The target is the energy transducer TonB from Flavobacterium, possibly a single domain of it: MKNLFFLILLFSFQTVLSQDNESSVAAGEELIYNVTDIDVKAEFPGGMDKFYKYFMKNFVRPENRIPGKILLSFVIESDGSIKRVQVVKSDVDEAFENEAIRILKLSPKWIPAEKDGKKVRTLLFFPVNS

The starting design is a minibinder of 86 residues: MSPMELLQVTLAELSYVWQQIKGPQSKLSKKEKKKAVRKRIKQFKKAVKETKKLAKKAKGKEKKGYEWVVDILEYLIELLEEYLAQ

The two are predicted to dock like this:
Amino acid sequence: MKNLFFLILLFSFQTVLSQDNESSVAAGEELIYNVTDIDVKAEFPGGMDKFYKYFMKNFVRPENRIPGKILLSFVIESDGSIKRVQVVKSDVDEAFENEAIRILKLSPKWIPAEKDGKKVRTLLFFPVNS
Amino acid sequence: MSPMELLQVTLAELSYVWQQIKGPQSKLSKKEKKKAVRKRIKQFKKAVKETKKLAKKAKGKEKKGYEWVVDILEYLIELLEEYLAQ
Repeated sequence: MKNLFFLILLFSFQTVLSQDNESSVAAGEELIYNVTDIDVKAEFPGGMDKFYKYFMKNFVRPENRIPGKILLSFVIESDGSIKRVQVVKSDVDEAFENEAIRILKLSPKWIPAEKDGKKVRTLLFFPVNS
Repeated sequence: MSPMELLQVTLAELSYVWQQIKGPQSKLSKKEKKKAVRKRIKQFKKAVKETKKLAKKAKGKEKKGYEWVVDILEYLIELLEEYLAQ
């Protein structure tokens, strides 16, 4: 059974959308790089397992919570700070959403992504089960 | 590939698609993008169907990983369909 075929399809998407894949700083603005175009991924200090532990340790759950899912997005800046935190999709209440945003805004600095030896900005998505 | 590795690849794809359709960095013509987007929607729909089969057979943490992959792929399809509609 060739179930790996569908995994390969996921990798091929980039060539279809981008025929001029030039990553540069234009007019003094910093570009946000795609994670597949970078040499070194952005990462929480000590790894993504430690990020998950940081998140869950600091997450103050409201009383009578309803179990659910939250998909968050945020930018890891070239200095490792987190910016542009958004709740992309959720089926939890606003109190849980606000708590997730608060924890991300309080995050220690990350190790930023790198391209060609330079620190670059990347957009990350983070799924959370409440 | 484990369900967690598949999830990471799928999240990377979401980051890429988001930047290409919502970011200022796009360089393809709108017509070329729409043709490519229609093809990719078909591919993601196939991936949803196959991943749902894997989720039905899996248990525990692995099942939750496949379910997230399905959710992200469905969100990707929504994003791309909204792009085509504008």

The site includes a hydrophobic helical stretch near the target's N-terminus (Phe6, Leu10, Phe13, Leu17), a loop carrying Ile32 and Asn34, and a helix bearing Met48 and Tyr52. The target's strands contribute nonpolar Leu71, Val88, Leu123, Phe125 and Pro127, along with positively charged Lys69 and Lys89. The binder has three helices, and each trial makes one replacement in the best design so far. All structures and effects described here are computed, and none is measured experimentally.

The first trial is Val17Met, in the binder's first helix, where the valine rests against target Phe13. The variant is expected to be a much weaker binder. No reliable bound arrangement emerges for it, so its contacts cannot be described. The space beside Phe13 may suit a compact, branched side chain better than a long, flexible one.

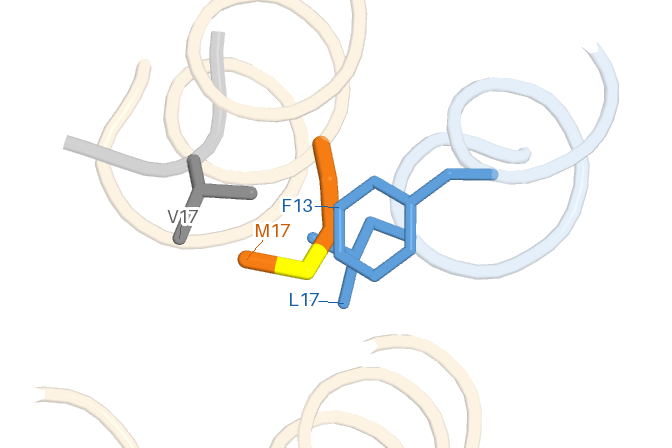
Val17Met is overlaid on the earlier pose near target Phe13 and Leu17, with the old side chain in gray, the new one in orange and target residues in blue. Dashes in these pictures mark polar contacts in a single prediction; the description keeps to bonds found in a majority of the models.

Phe44Met replaces an aromatic residue of the second helix that lies against target Leu10. This is predicted to be strongly deleterious, and the model cannot place the variant with confidence. Methionine is also hydrophobic, so the ring's bulk and rigidity may be what matters, either at the interface or within the binder.

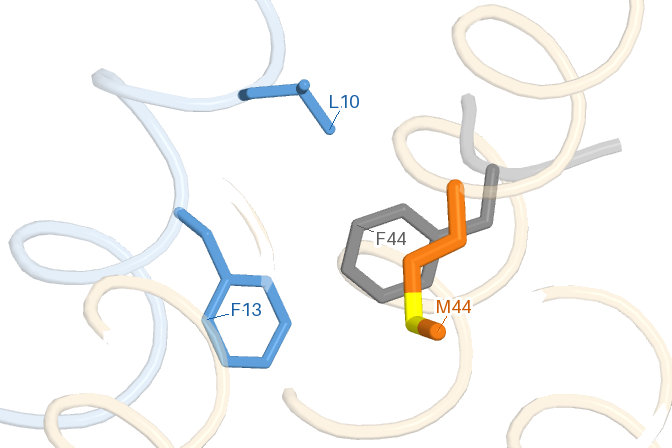
Phe44Met is overlaid on the earlier pose beside target Leu10 and Phe13.

In the third helix, Leu80Lys changes a residue with no consistent contact with the target. A weaker binder is expected. The lysine makes no lasting contact either, but binder Leu28, Ala36 and Ile72 lose their packing against target Leu17, Val16 and Leu71, respectively. A charge in place of leucine may disturb how the binder's helices fit together.

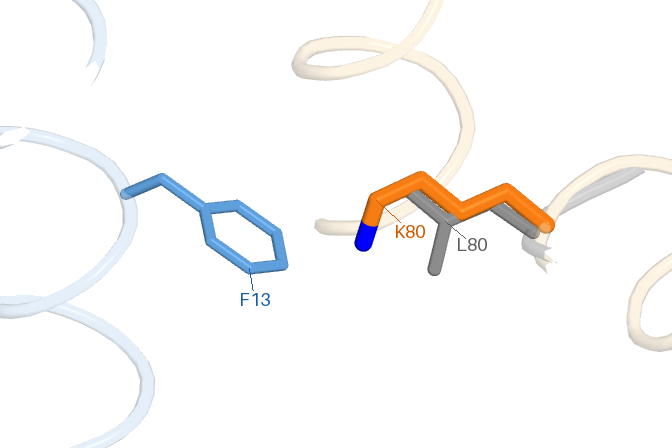
Leu80Lys is shown with target Phe13.

Gln19Leu alters a first-helix residue that lies against target Ile32 and Leu123. The replacement is predicted to be beneficial and is carried forward. Leucine keeps both contacts and adds packing against target Asn34, although binder Leu28 loses touch with target Leu17. A nonpolar side chain probably suits these aliphatic neighbors better than an amide, which gives up favorable interactions with water when buried.

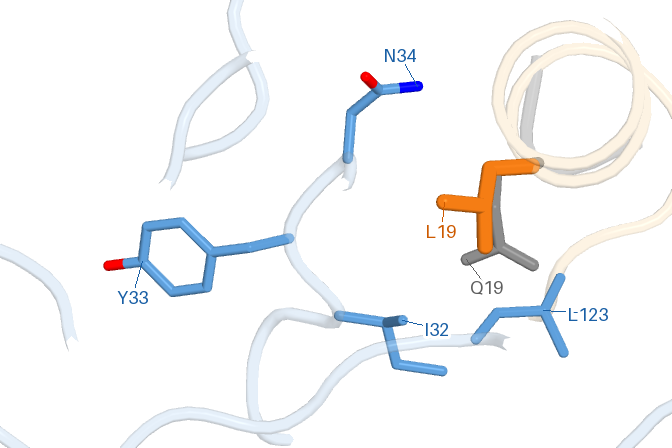
Gln19Leu is shown among target Ile32, Tyr33, Asn34 and Leu123.

Lys27Glu reverses the charge of a loop residue that has no persistent target contact in the best design so far. The effect is predicted to be neutral, and the replacement is not kept. The glutamate also stays clear of the target, while a hydrogen bond appears between binder Glu50 and target Asn3. Charge seems to matter little here.

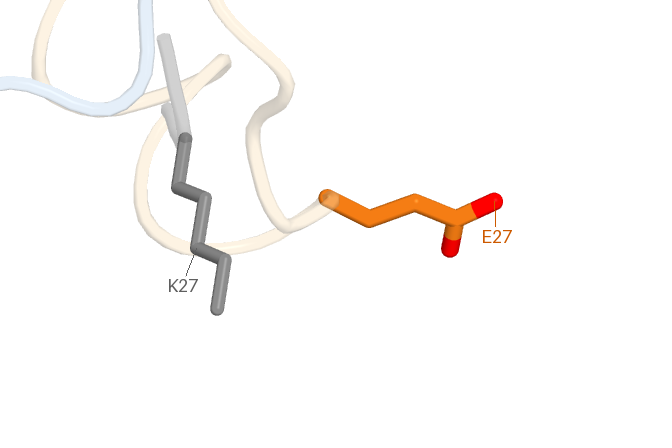
Lys27Glu is shown with the old binder overlaid on the new pose and no target residue near enough to draw.

Lys46Glu reverses a charge in the second helix, where the lysine now has no regular partner on the target. Binding is expected to be about the same, so lysine stays. The glutamate only grazes target Phe6, and binder Gln25 and Trp68 pick up contacts with target Leu31 and Leu71. The position is probably too peripheral for its charge to count.

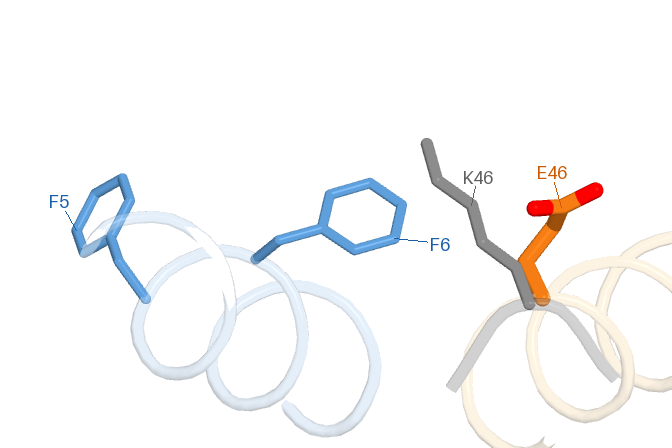
Lys46Glu is shown near target Phe5 and Phe6.

Ser15Pro replaces a first-helix serine that hydrogen bonds to the backbone of target Leu123 and sits against Phe125. The result is expected to be a far weaker binder, and no dependable model of its complex is obtained. Proline lacks both the hydroxyl and the backbone NH, so it likely removes the bond to the target and distorts the helix. This trial cannot separate the two effects.

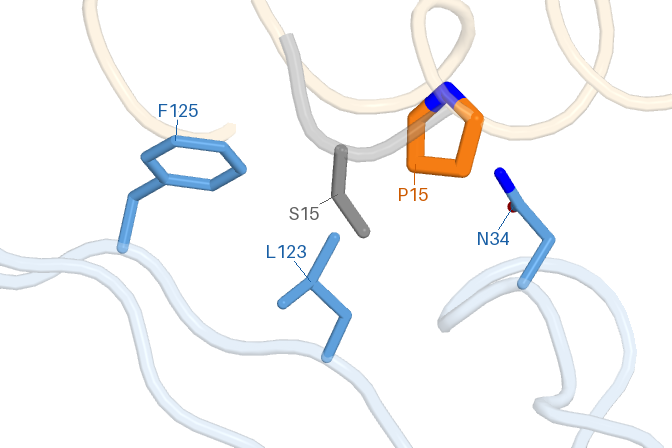
Ser15Pro is overlaid on the earlier pose beside target Asn34, Leu123 and Phe125.

Glu50Arg changes a second-helix residue in contact with target Phe6. It is predicted to be deleterious. Arginine lies against target Phe5 instead, and binder Val9 trades target Phe11 for Leu10. Binder Met1 also meets target Asn3, and Gln20 hydrogen bonds to target Asn21. The positive charge may be unwelcome near target Lys2, though the contacts do not establish a cause.

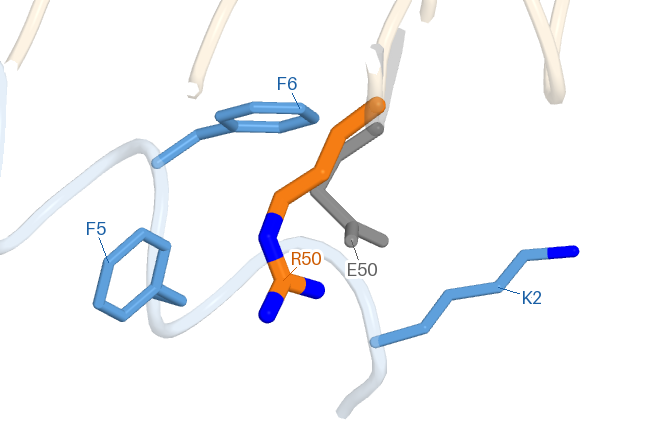
Glu50Arg is shown with target Lys2, Phe5 and Phe6.

Gln25Trp puts a large aromatic residue in the loop after the first helix, where the glutamine has no stable target contact at this stage. The prediction is strongly deleterious, with the variant's placement on the target left uncertain. The indole may be too bulky for the space beside the target's loops, or may change the shape of the binder's own loop.

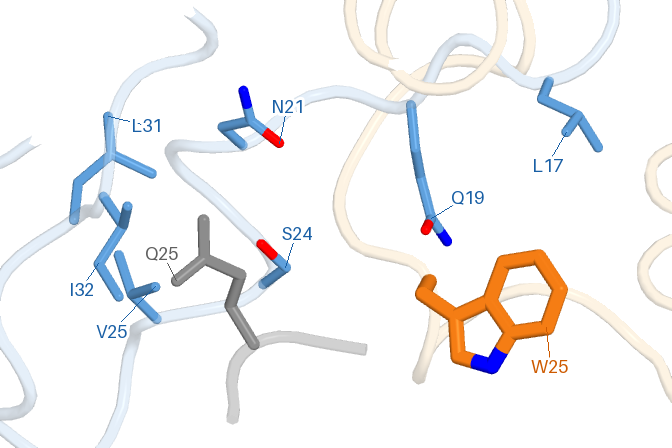
Gln25Trp is overlaid on the earlier pose among target Leu17, Gln19, Asn21, Ser24, Val25, Leu31 and Ile32.

Leu54Ser shortens a second-helix residue that only brushes target Asn3. This variant is expected to be a weaker binder. Serine makes no sustained contact, and binder Val9 loses its packing against target Phe11. So slight an original contact hardly explains the result; leucine may instead stabilize the binder, as it favors a helix more than serine does.

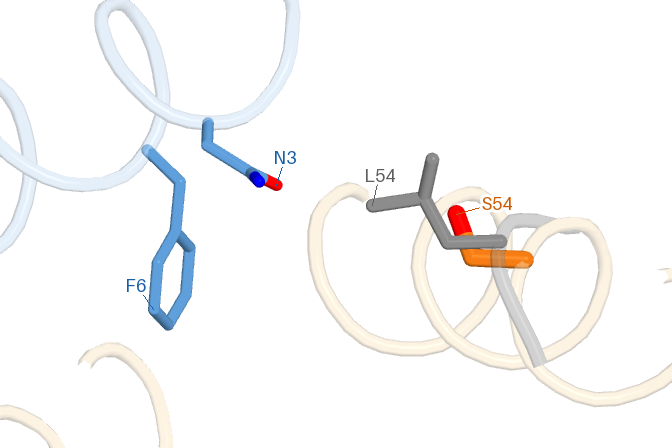
Leu54Ser is shown near target Asn3 and Phe6.

Arg40Phe replaces a second-helix arginine that hydrogen bonds to the backbone of target Leu10. The variant is expected to be a much stronger binder and becomes the best design so far. The new ring packs against target Phe13, and the pose shifts. Binder Met4, Gln8 and Gln25 gain contacts with target Tyr52, Met48 and Leu31, respectively, while Val9 leaves target Phe11 and Trp68 leaves target Lys69 and Pro127. An aromatic ring probably matches this hydrophobic helix better than a charged group does, although some of the gain may come from the repositioning.

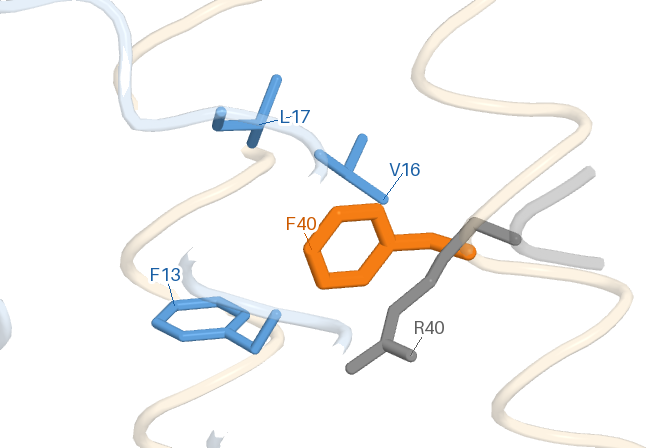
Arg40Phe is shown with target Phe13, Val16 and Leu17, with the old binder overlaid on the new pose.

Tyr16Ser removes a first-helix ring that touches target Phe13, Leu17, Asn34 and Thr36. The change is predicted to be neutral and is not adopted. Serine gives up that packing but hydrogen bonds to target Asn34, while binder Gln20 loses its bond to the same residue. Either the new bond compensates, or the ring contributes less than its broad contact suggests.

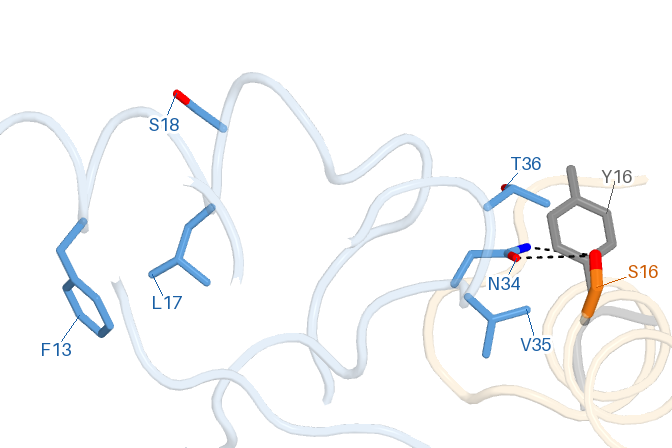
Tyr16Ser is shown with target Phe13, Leu17, Ser18, Asn34, Val35 and Thr36.

Gln43His alters a second-helix residue in marginal contact with target Leu9, Ser12, Phe13 and Val16. No appreciable change in binding is expected, and glutamine is retained. Histidine just reaches target Phe6; elsewhere, binder Gln25 meets target Val25 and Tyr16 parts from target Phe13. Neither side chain at this position seems to engage the target enough to matter.

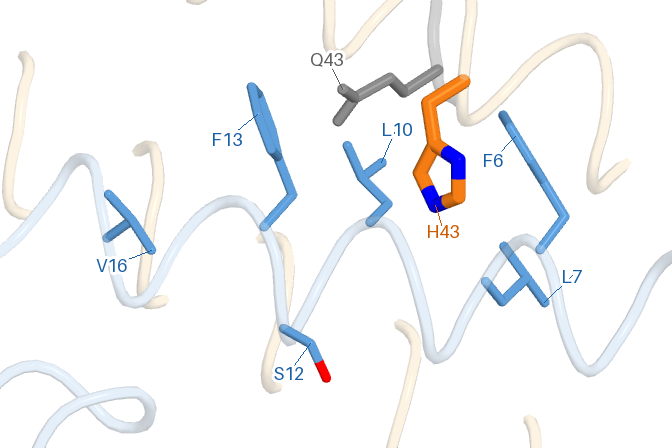
Gln43His is shown near target Phe6, Leu7, Leu10, Ser12, Phe13 and Val16.

Leu7Trp enlarges a first-helix residue that lightly touches target Tyr52 and Pro127. It is predicted to be highly deleterious. Tryptophan does pack against Pro127, and binder Gln25 reaches target Val25, but binder Met4 loses target Tyr52. The larger ring may wedge this end of the helix away from the target, costing more than its own contact returns.

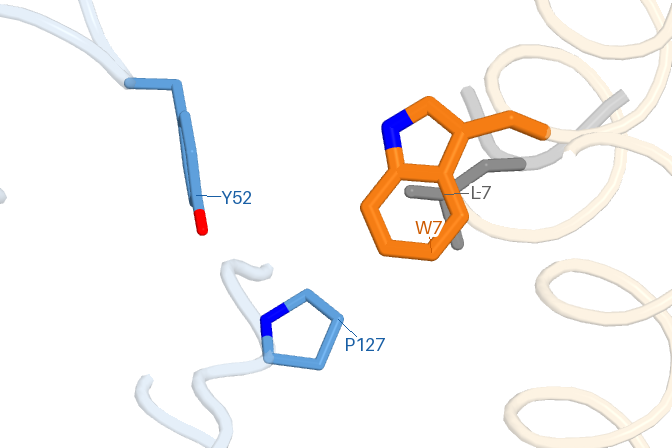
Leu7Trp is shown with target Tyr52 and Pro127.

Glu5Gln removes a charge from the first helix, at a position with no lasting target contact. The predicted effect is neutral, so glutamate remains. Glutamine finds no partner either, and binder Gln20 loses its hydrogen bond to target Asn34. The position probably faces solvent, where either polar residue serves.

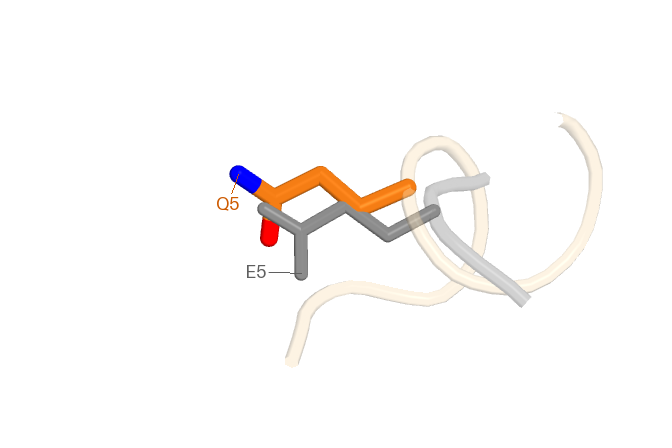
Glu5Gln is shown with no target residue close enough to draw.

Tyr75Phe removes the hydroxyl from a third-helix residue that hydrogen bonds to target Asp91 and to the backbone of Lys69 and Lys89, and also packs against these residues. The variant is expected to bind about as well and is not carried forward. Phenylalanine loses the hydrogen bonds but lies against target Lys69, Ile70, Leu71 and Lys89. The ring's packing may be the main contribution, or the added nonpolar contact may offset the lost bonds.

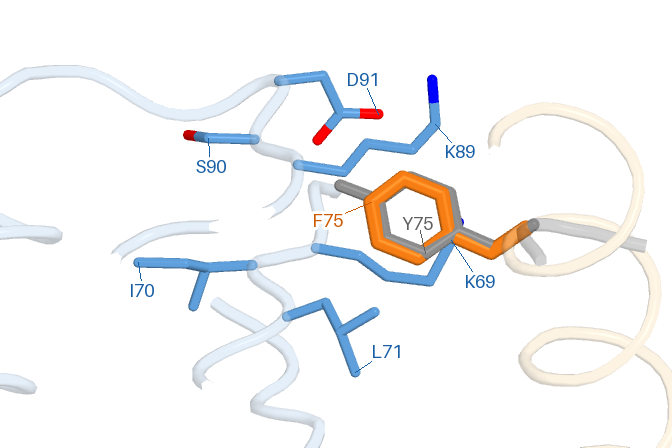
Tyr75Phe is shown among target Lys69, Ile70, Leu71, Lys89, Ser90 and Asp91.

Val9Asn makes a first-helix position polar, where the valine no longer holds a target contact. This is predicted to be neutral, and valine is kept. Asparagine likewise stays free of the target. Binder Gln25 gains contact with target Ser23, while Tyr16 loses target Phe13 and Gln20 loses its bond to target Asn34. In the shifted pose, this position appears not to need a hydrophobic side chain.

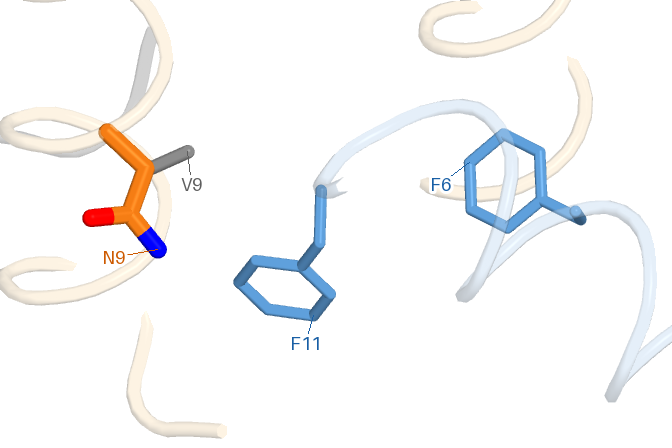
Val9Asn is shown near target Phe6 and Phe11.

Leu11Ala trims a first-helix residue that rests on target Phe125 and Pro127. A much weaker binder is expected. Alanine scarcely reaches Phe125, and binder Trp68 moves from target Tyr52 to Asn129. Leucine likely covers a hydrophobic patch on the target's strand that a methyl group cannot fill.

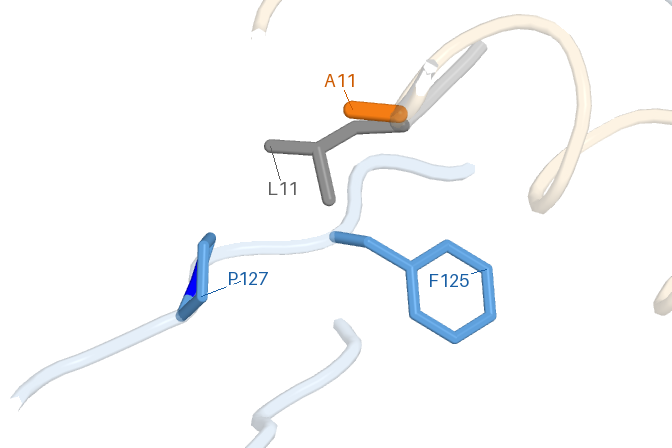
Leu11Ala is shown with target Phe125 and Pro127.

Glu13Ala shortens a first-helix side chain lying along target Leu9 and Phe13. The replacement is predicted to be strongly deleterious. Alanine makes only faint contact with target Leu10 and Phe13, and binder Met4, Gln8 and Tyr16 lose target Tyr52, Met48 and Thr36, respectively. Binder Ala36 and Phe40 gain packing on target Val16 and Ser12, and Tyr16 bonds to the backbone of target Ser18, evidently without making up the loss. The glutamate's methylene groups may act as a spacer that holds the pose, though a role for its charge is not excluded.

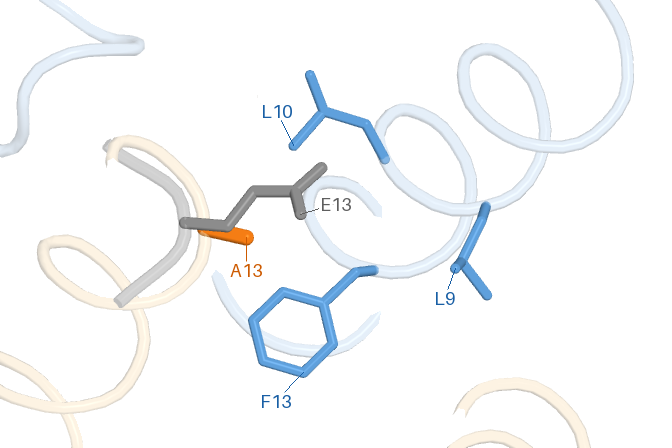
Glu13Ala is shown beside target Leu9, Leu10 and Phe13.

The best design overall carries Gln19Leu and Arg40Phe. It has a confidently modelled interface and is expected to be a much stronger binder than the starting design. Its sequence is: MSPMELLQVTLAELSYVWLQIKGPQSKLSKKEKKKAVRKFIKQFKKAVKETKKLAKKAKGKEKKGYEWVVDILEYLIELLEEYLAQ

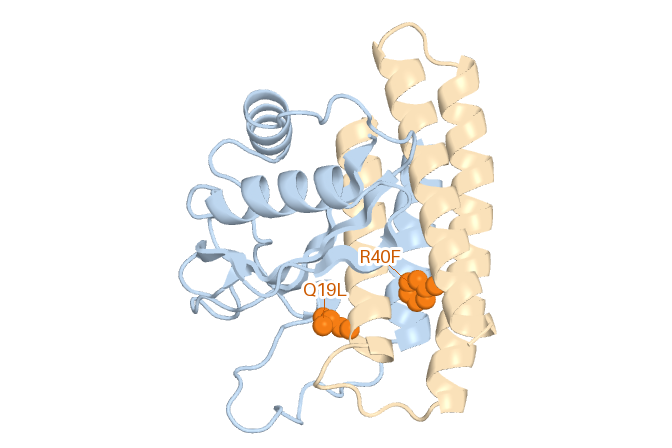
The whole final complex is shown with the target in pale blue, the binder in pale orange and the side chains that differ from the start as orange spheres.

For this target, the predictions favor well-fitted nonpolar packing on both the N-terminal helix and the strand surface. On the helix side, they favor an aromatic ring at binder position 40 against target Phe13, and glutamate over alanine at 13. Judging from the starting pose, they also favor compact valine at 17 and phenylalanine at 44. On the strand side, they favor leucine at binder position 11 over target Phe125 and Pro127, leucine at 19 between target Ile32 and Leu123, and serine at 15, bonded to the target backbone. The binder's third helix adds salt bridges to target Lys69 and Lys89, which no trial tests directly, and its position 75 accepts either tyrosine or phenylalanine.

Binder positions 5, 9, 16, 27, 43 and 46 tolerate the replacements tried. The predictions argue against tryptophan at 7 or 25, proline at 15, methionine at 17 or 44, alanine at 11 or 13, and arginine at 50. They also disfavor polar replacements of binder Leu54 and Leu80, which have little direct contact with the target but may support the binder's fold.